# Nanobody replacements against an Actinomycetes alpha/beta hydrolase

The target was an alpha/beta hydrolase family protein from Actinomycetes.

Target sequence: MGAPATEWFVSTFFREVHTYLRGYDGSARFRVRARIAEAVAARRPDIVMAHSLGSVATYEALWAYPHLKVDLLITLGSPLALPHAVFDRLEPAPVNGRGRRPPGVKQWVNLADPGDLVAIPPGGVEATFDGVDTDRSGSVAIHTFDFHLVANYLASPRVADLLGPGLA

Starting nanobody, numbered sequentially along the chain: QVQLQESGGGLVQPGGSLRLSCTASESLFRLSIMGWYRQISGKERELVARIYPGISSTDYSDSVKGRFTITRDNTKNTVYLQMNSLKRGDTAVYYCNAEKLKGYSAEEIWGQGTQVTVSS

Predicted complex (target, then binder):
């Protein structure tokens, strides 16, 4: 068993999703992706967890900077598959209705509570993106009233299982 | 239509220095991974150095580490390759390259090449 894996977490607001994707002149979107890429390059994490808008920006950053390698990408409460508002606006654009795992990502697991109103449609990421680990992706039960809150995802047994003893 | 303009090649003695320049259009430069490749006579084109947009990361081939430095000037849309401690084995045609995404594939744009000759 090797050294404990390192991890890095990305999260952001729903309001920022709109601003990010709209990108007046494109510079804000470019800068967010560059900041994520710089952090990944500096920290060299084995695992990146990306929540909500963070999953969108991280997906795009890992495509824009293909030299960055991540053993496991975990997307939490992700709007990546949301038609029109997100999926159809991604960079790179989906091809034939399909997204694709970034080239530097070895494994991609997507988790969402079925009641998470950001992660729509249910199961959408694993259904519309090539290279998502369908065996480990899917629903996670969040037993509180706020199904999108990142703390509830991080407290879930399913996330704990993915992180495993090597990350404890 | 020329999208990359290279300069700075020439003849230099072993141990000498040269600086290559590559100027791109603003739209290409801002979004592209910029790099230098070389083709030594009789061999395949190989990576020399690469610099990424918006971050400090750079890549170098093992054969040039410590001797060559790639930098970028965003105000002039130009990347430079400073080549120090040149060796006869560095003799090659040096090509500027811009790489950007087109769909899920990389689209590469190449310069015309500039000859670097290390000889006494």
């Amino acid at each position: 068993m090797g050294a404990p894996a390192t991890e890095w977490f990305v999260s952001t607001f729903f309001r920022e999703v709109h601003t990010y994707l709209r990108g007046y002149d494109g510079s804000a979107r470019f800068r967010v992706r560059a900041r994520i890429a710089e952090a990944v390059a500096a920290r060299r994490p084995d695992i990146v967890m990306a929540h909500s808008l963070g999953s969108v920006a991280t997906y795009e950053a890992l495509w824009a900077y293909p030299h960055l390698k991540v053993d496991l990408l975990i997307t939490l409460g992700s709007p990546l598959a949301l038609p029109h508002a997100v999926f159809d606006r991604l960079e790179p654009a989906p091809v034939n209705g399909r997204g694709r795992r970034p080239p530097g990502v070895k494994q991609w697991v997507n988790l969402a509570d079925p009641g998470d109103l950001v992660a729509i449609p249910p199961g959408g990421v694993e259904a519309t993106f090539d290279g998502v680990d369908t065996d480990r992706s899917g629903s996670v039960a969040i037993h509180t009233f706020d199904f999108h809150l990142v703390a509830n995802y991080l407290a879930s047994p399913r996330v704990a299982d993915l992180l495993g003893p090597g990350l404890a | 239509q020329v999208q990359l303009q290279e300069s700075g090649g020439g003849l230099v003695q072993p141990g000498g220095s040269l600086r290559l320049s590559c100027t791109a259009s603003e739209s290409l430069f801002r979004l592209s991974i910029m790099g230098w490749y070389r083709q030594i006579s009789g061999k395949e084109r190989e990576l020399v150095a690469r610099i990424y947009p918006g971050i400090s990361s750079t890549d170098y081939s093992d054969s040039v580490k410590g001797r060559f430095t790639i930098t970028r000037d965003n105000t002039k849309n130009t990347v430079y390759l400073q080549m120090n401690s040149l060796k006869r084995g560095d003799t090659a045609v040096y090509y500027c390259n811009a790489e950007k995404l087109k769909g899920y594939s990389a689209e590469e744009i190449w310069g015309q090449g500039t000859q670097v000759t290390v000889s006494s």

All structures and effects on binding described here came from computational prediction, and none from a laboratory measurement.

## Round 1: Y52→H + D59→N + L101→D

Y52→H + D59→N + L101→D gave a large predicted loss, and the variant could not be placed reliably on the target. In the starting nanobody, Y52 of CDR2 lay against target Y65 and H67, while L101 of CDR3 rested on target W63 and P92. D59, also in CDR2, had no consistent partner. A carboxylate beside tryptophan and proline may have been costly, but the three effects could not be separated.

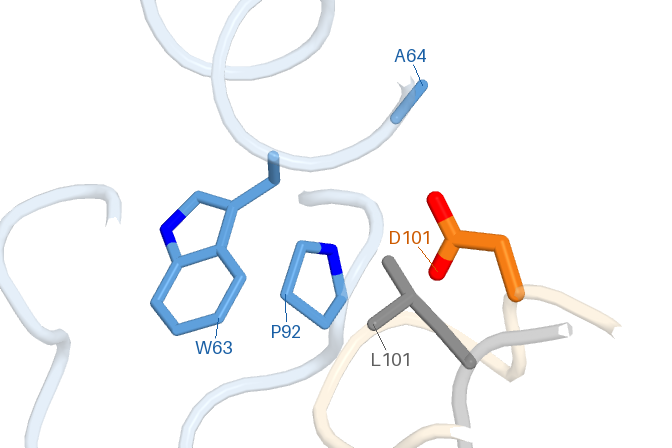
L101→D overlaid on the earlier pose near target W63, A64 and P92, with the old side chain gray, the new one orange and target residues blue. Only one of the repeated predictions is pictured each time, with dashes for its possible hydrogen bonds; some don't hold up in repeat predictions, and the text doesn't count them.

## Round 2: D59→G

On its own, D59→G was strongly disfavored by the calculation, leaving no dependable binding mode. The contacts did not explain this, since the aspartate had no regular hold on the target. It may have supported the shape of CDR2, which a flexible glycine could loosen.

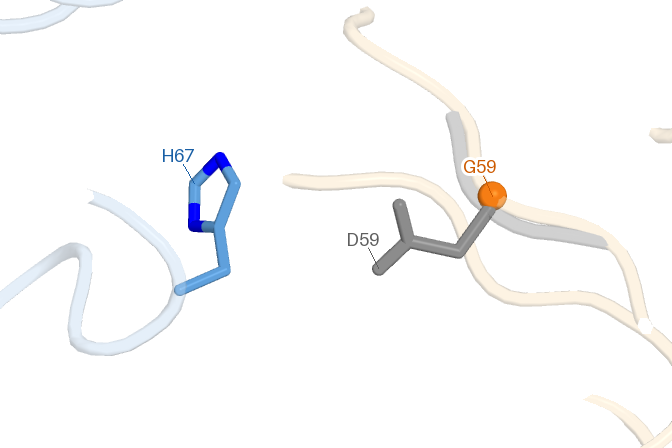
D59→G overlaid on the earlier pose, with target H67.

## Round 3: P53→G + S57→D + L101→F

A predicted gain came from P53→G + S57→D + L101→F, and this variant became the working design. In CDR2, S57 had only grazed target A41 and H67, whereas the aspartate formed a salt bridge with target R44 and a hydrogen bond to H67. G53 gave up the proline's packing against target F30 and Y65 but kept the backbone hydrogen bond to Y65. F101 met target W63 without the leucine's contact to P92, and the nanobody's R30 settled against target F30. The new polar bonds were a plausible source of the gain, though no replacement was tested alone.

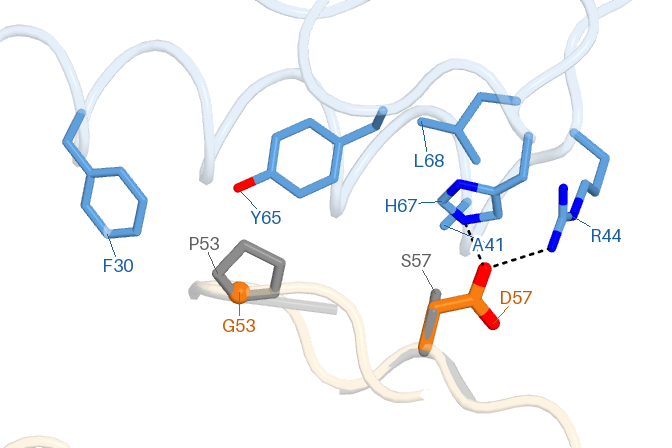
S57→D and P53→G with target F30, A41, R44, Y65, H67 and L68.

## Round 4: Y52→T + F101→I + Y104→F

The calculation strongly disfavored Y52→T + F101→I + Y104→F and found no convincing placement. Y104, in CDR3, had nestled among target W63, P92, P94, V95, G99 and R100, with a hydrogen bond to the backbone of R98. Phenylalanine lacked the hydroxyl suited to such a bond, and the other replacements removed aromatic rings beside target Y65 and W63. Any of these could have contributed.

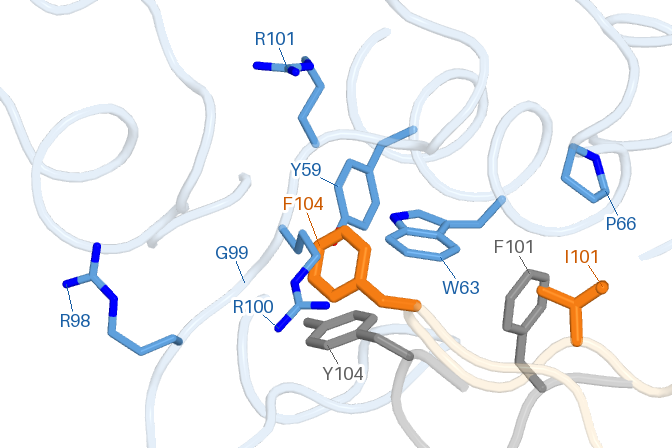
Y104→F and F101→I overlaid on the earlier pose, with target residues including W63, P66, R98 and R100.

## Round 5: I33→V + S56→T + A106→Y + E108→Q

I33→V + S56→T + A106→Y + E108→Q was favored by the calculation, and all four were carried forward. A106 in CDR3 had made no lasting contact, but the tyrosine reached target W63, P66 and P103 and hydrogen-bonded to the W63 backbone. An aromatic ring suits tryptophan and proline surfaces, making this the likeliest contributor, although it was not isolated. In CDR1, V33 only brushed target A64 and P66, where isoleucine had packed against P66. T56 preserved the serine's backbone and side-chain hydrogen bonds to target E38, and position 108 stayed uninvolved.

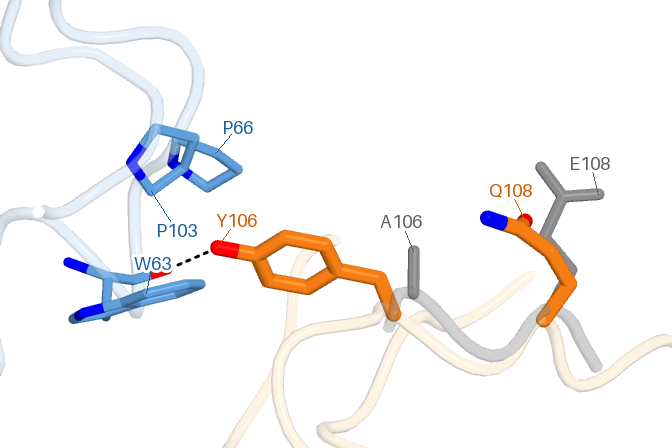
A106→Y and E108→Q with target W63, P66 and P103.

## Round 6: R30→K + T56→N + G103→S

The predicted loss from R30→K + T56→N + G103→S was large. N56 lost the threonine's hydrogen bonds to target E38 and hardly reached it, while the neighboring D57 stopped packing against target H67. Positions 30 and 103 made only glancing contacts before and after. Y104 gained a hydrogen bond to the backbone of target A93, but the weakened CDR2 attachment probably outweighed it.

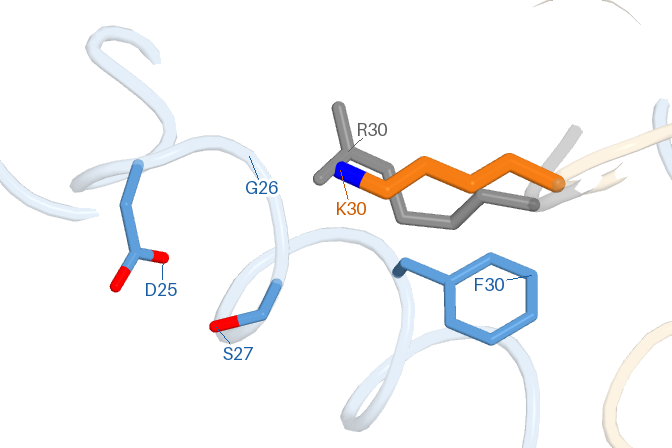
R30→K with target D25, G26, S27 and F30.

## Round 7: Y52→R + G53→P + D57→S + Y106→L

With Y52→R + G53→P + D57→S + Y106→L, the calculation returned a large loss and no trustworthy complex. Positions 53 and 57 reverted to their starting residues, giving up the aspartate that bonded to target H67. Aromatic rings also disappeared from beside target Y65 and W63. Both CDR2 and CDR3 were disturbed, so no single cause could be assigned.

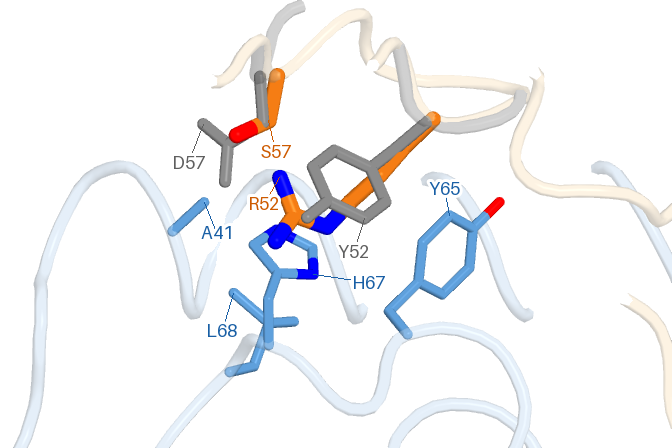
Y52→R and D57→S overlaid on the earlier pose, with target A41, Y65, H67 and L68.

## Round 8: Y52→S

Y52→S alone produced a large predicted loss, with the nanobody's position left uncertain. Serine retained a hydroxyl but was far too short to replace the ring against target Y65 and H67, suggesting that the ring's packing mattered.

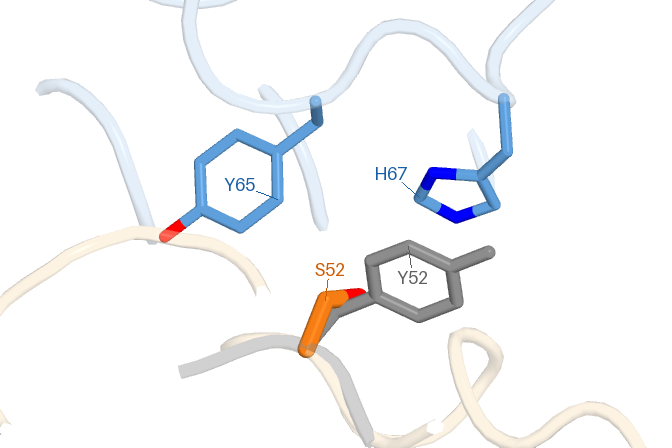
Y52→S overlaid on the earlier pose, with target Y65 and H67.

## Round 9: G53→A + G54→M + D57→I + Y104→N

G53→A + G54→M + D57→I + Y104→N was heavily disfavored by the calculation, and no credible arrangement emerged. The two CDR2 glycines had sat near target Y65, with G54 also skimming F30 and A34, so added side chains may have crowded the loop. Isoleucine could not reproduce the aspartate's hydrogen bond to target H67, and asparagine offered much less surface than Y104. The individual costs remained unknown.

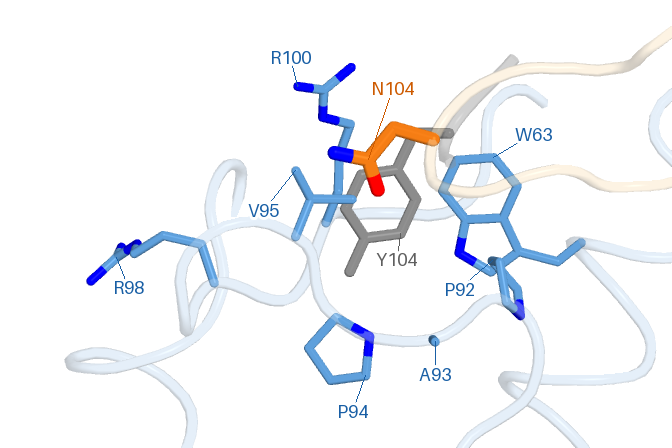
Y104→N overlaid on the earlier pose, with target residues including W63, P92, V95, R98 and R100.

## Round 10: Y52→E

Another large predicted loss followed Y52→E, again without a reliable binding mode. Glutamate was longer than serine but brought a charge and no flat face to lay against target Y65 and H67. Length and polarity apparently could not stand in for the tyrosine.

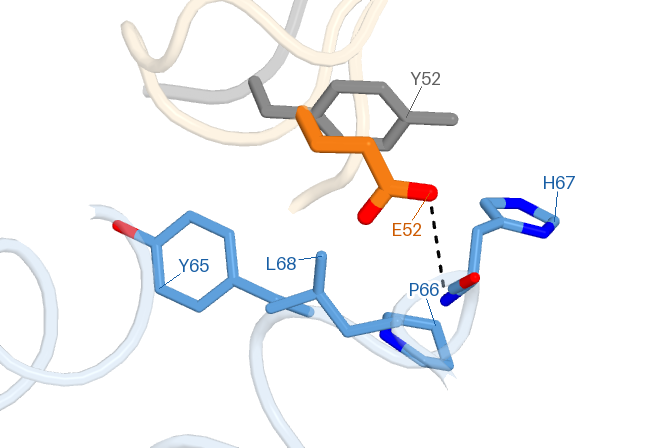
Y52→E with target Y65, P66, H67 and L68.

## Round 11: I55→V

The calculation disfavored I55→V. This CDR2 side chain lay against A34, A37 and E38 on a target helix, and against Y65 beside it. Valine kept the same partners, and the nanobody's S32 even gained a hydrogen bond to the backbone of target A64. The contacts therefore offered no clear reason, though valine, one carbon smaller, may have filled the space less well.

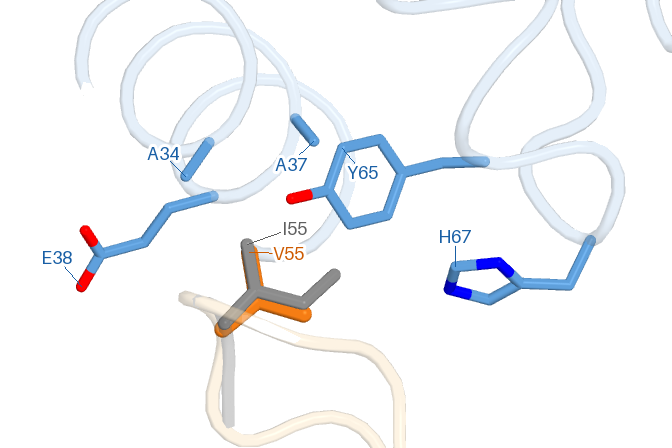
I55→V with target A34, A37, E38, Y65 and H67.

## Round 12: S32→P

S32→P brought a predicted gain and was taken into the working design. This CDR1 serine had lacked a stable partner, whereas proline lay against target Y65. The nanobody's F29 also came to rest on target G26, S27 and F30. Proline pairs well with aromatic rings and restricts the backbone, so it probably both added contact and held CDR1 in a useful shape.

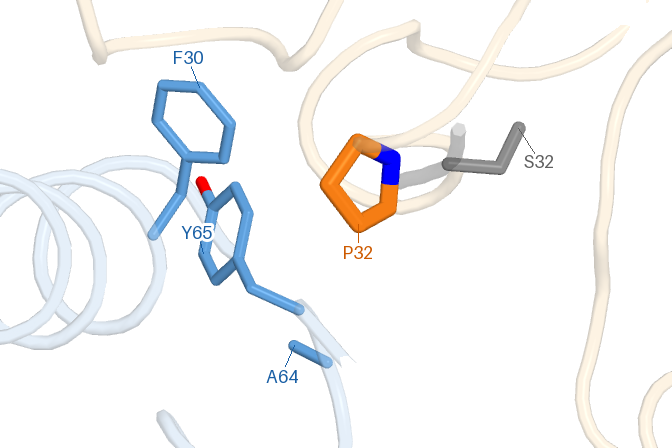
S32→P with target F30, A64 and Y65.

## Round 13: Y52→H

Tested alone, Y52→H was strongly disfavored by the calculation. Histidine still lay against target Y65 and H67 and even added a hydrogen bond to H67. Elsewhere, however, F29 left target G26, R30 lost its hydrogen bond to the backbone of target Y24, and framework residue R72 parted from target F30. The smaller, more polar ring may have seated the nanobody differently. Together with the serine and glutamate results, this suggested a need for tyrosine's larger aromatic surface.

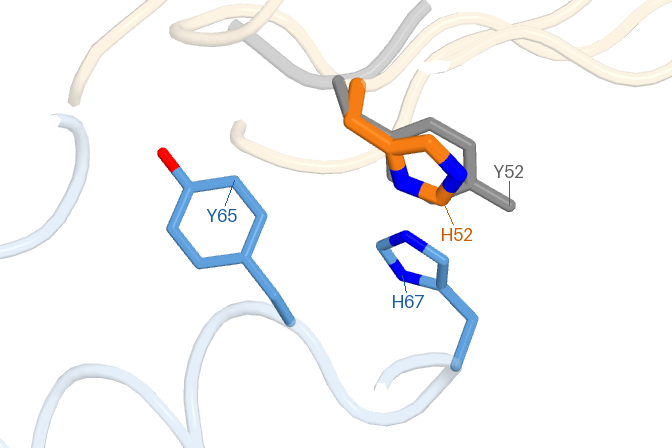
Y52→H with target Y65 and H67.

## Round 14: R30→N + P32→M + T56→Y + F101→Y

R30→N + P32→M + T56→Y + F101→Y incurred a large predicted loss. N30 lacked the arginine's bond to target Y24, M32 only grazed target A64 instead of resting on Y65, and Y56 lost the hold on target E38. Y101 kept the phenylalanine's contacts with target W63, E91 and P92 and added a hydrogen bond to the A64 backbone, although Y106 slipped off target P103. The losses in CDR1 and CDR2 probably dominated, leaving the value of Y101 unresolved.

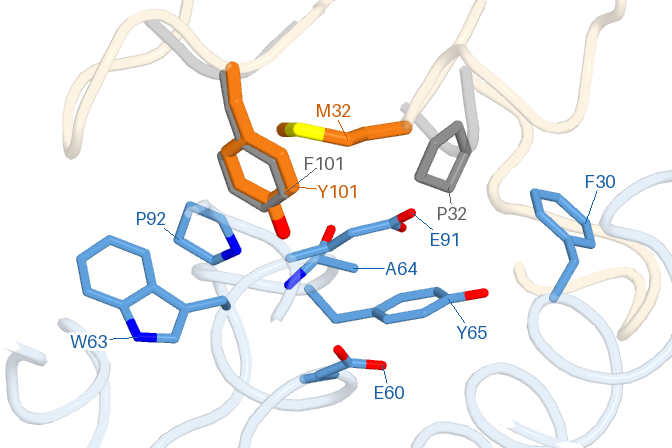
F101→Y and P32→M with target residues including W63, A64, Y65, E91 and P92.

## Round 15: I55→L + T56→D + Y104→R

For I55→L + T56→D + Y104→R, the calculation showed a large loss. L55 kept the isoleucine's partners. D56 retained the backbone hydrogen bond to target E38 but exchanged the side-chain bond for a close approach of like charges. R104 formed a salt bridge with target D130 and a hydrogen bond to the G99 backbone, yet abandoned the tyrosine's packing against W63, P92 and V95. F101 shifted toward target P66 and P103, and Y106 lost W63. Charge repulsion and disrupted aromatic packing were both plausible causes.

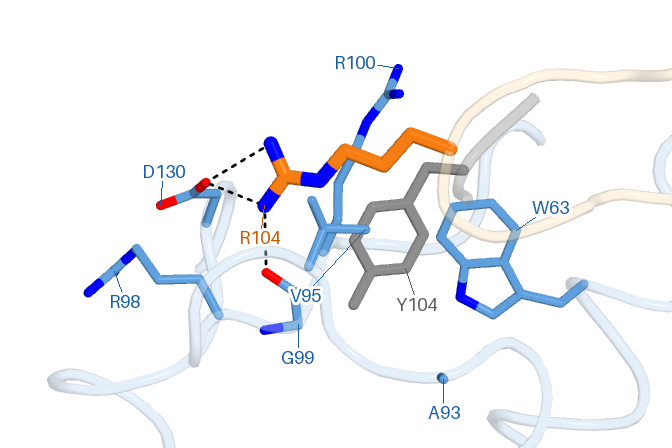
Y104→R with target residues including W63, V95, G99, R100 and D130.

## What the predictions favored

The best design was the one from round 12, carrying S32→P + I33→V + P53→G + S56→T + S57→D + L101→F + A106→Y + E108→Q. It showed a large predicted gain over the start, with a confidently modelled interface.

Final nanobody: QVQLQESGGGLVQPGGSLRLSCTASESLFRLPVMGWYRQISGKERELVARIYGGITDTDYSDSVKGRFTITRDNTKNTVYLQMNSLKRGDTAVYYCNAEKFKGYSYEQIWGQGTQVTVSS

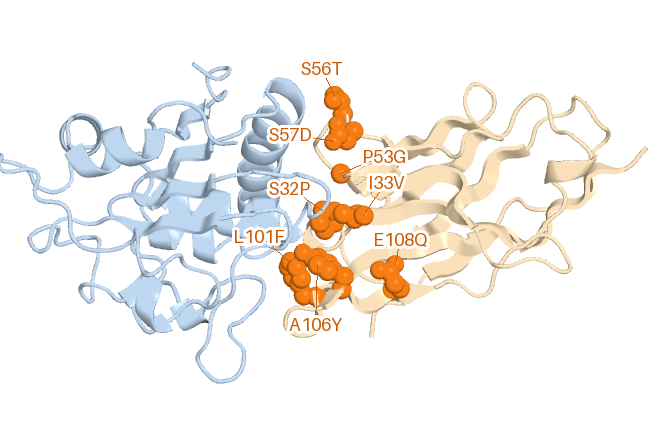
The whole final complex, with the target pale blue, the nanobody pale orange and side chains that differ from the start as orange spheres.

Around target Y65 and H67, the predictions favored tyrosine at nanobody position 52, proline at 32 and isoleucine over valine at 55, each supported by single replacements. Evidence from combined replacements pointed to a small hydroxyl side chain at 56 for target E38, aspartate at 57 for H67, and glycine at 53, whose backbone bonded to Y65.

Around target W63 and the nearby proline-rich loops, the favored designs carried aromatic residues at 101, 104 and 106, with the tyrosines also bonding to the target backbone. Nanobody F29, R30 and R72 completed the interface near target Y24 to F30.

The predictions argued against replacing Y52, shortening I55 or putting glycine at 59, and more tentatively against an acid facing target E38 or charged residues in the CDR3 aromatic cluster. New hydrogen bonds or salt bridges did not rescue variants that gave up established contacts.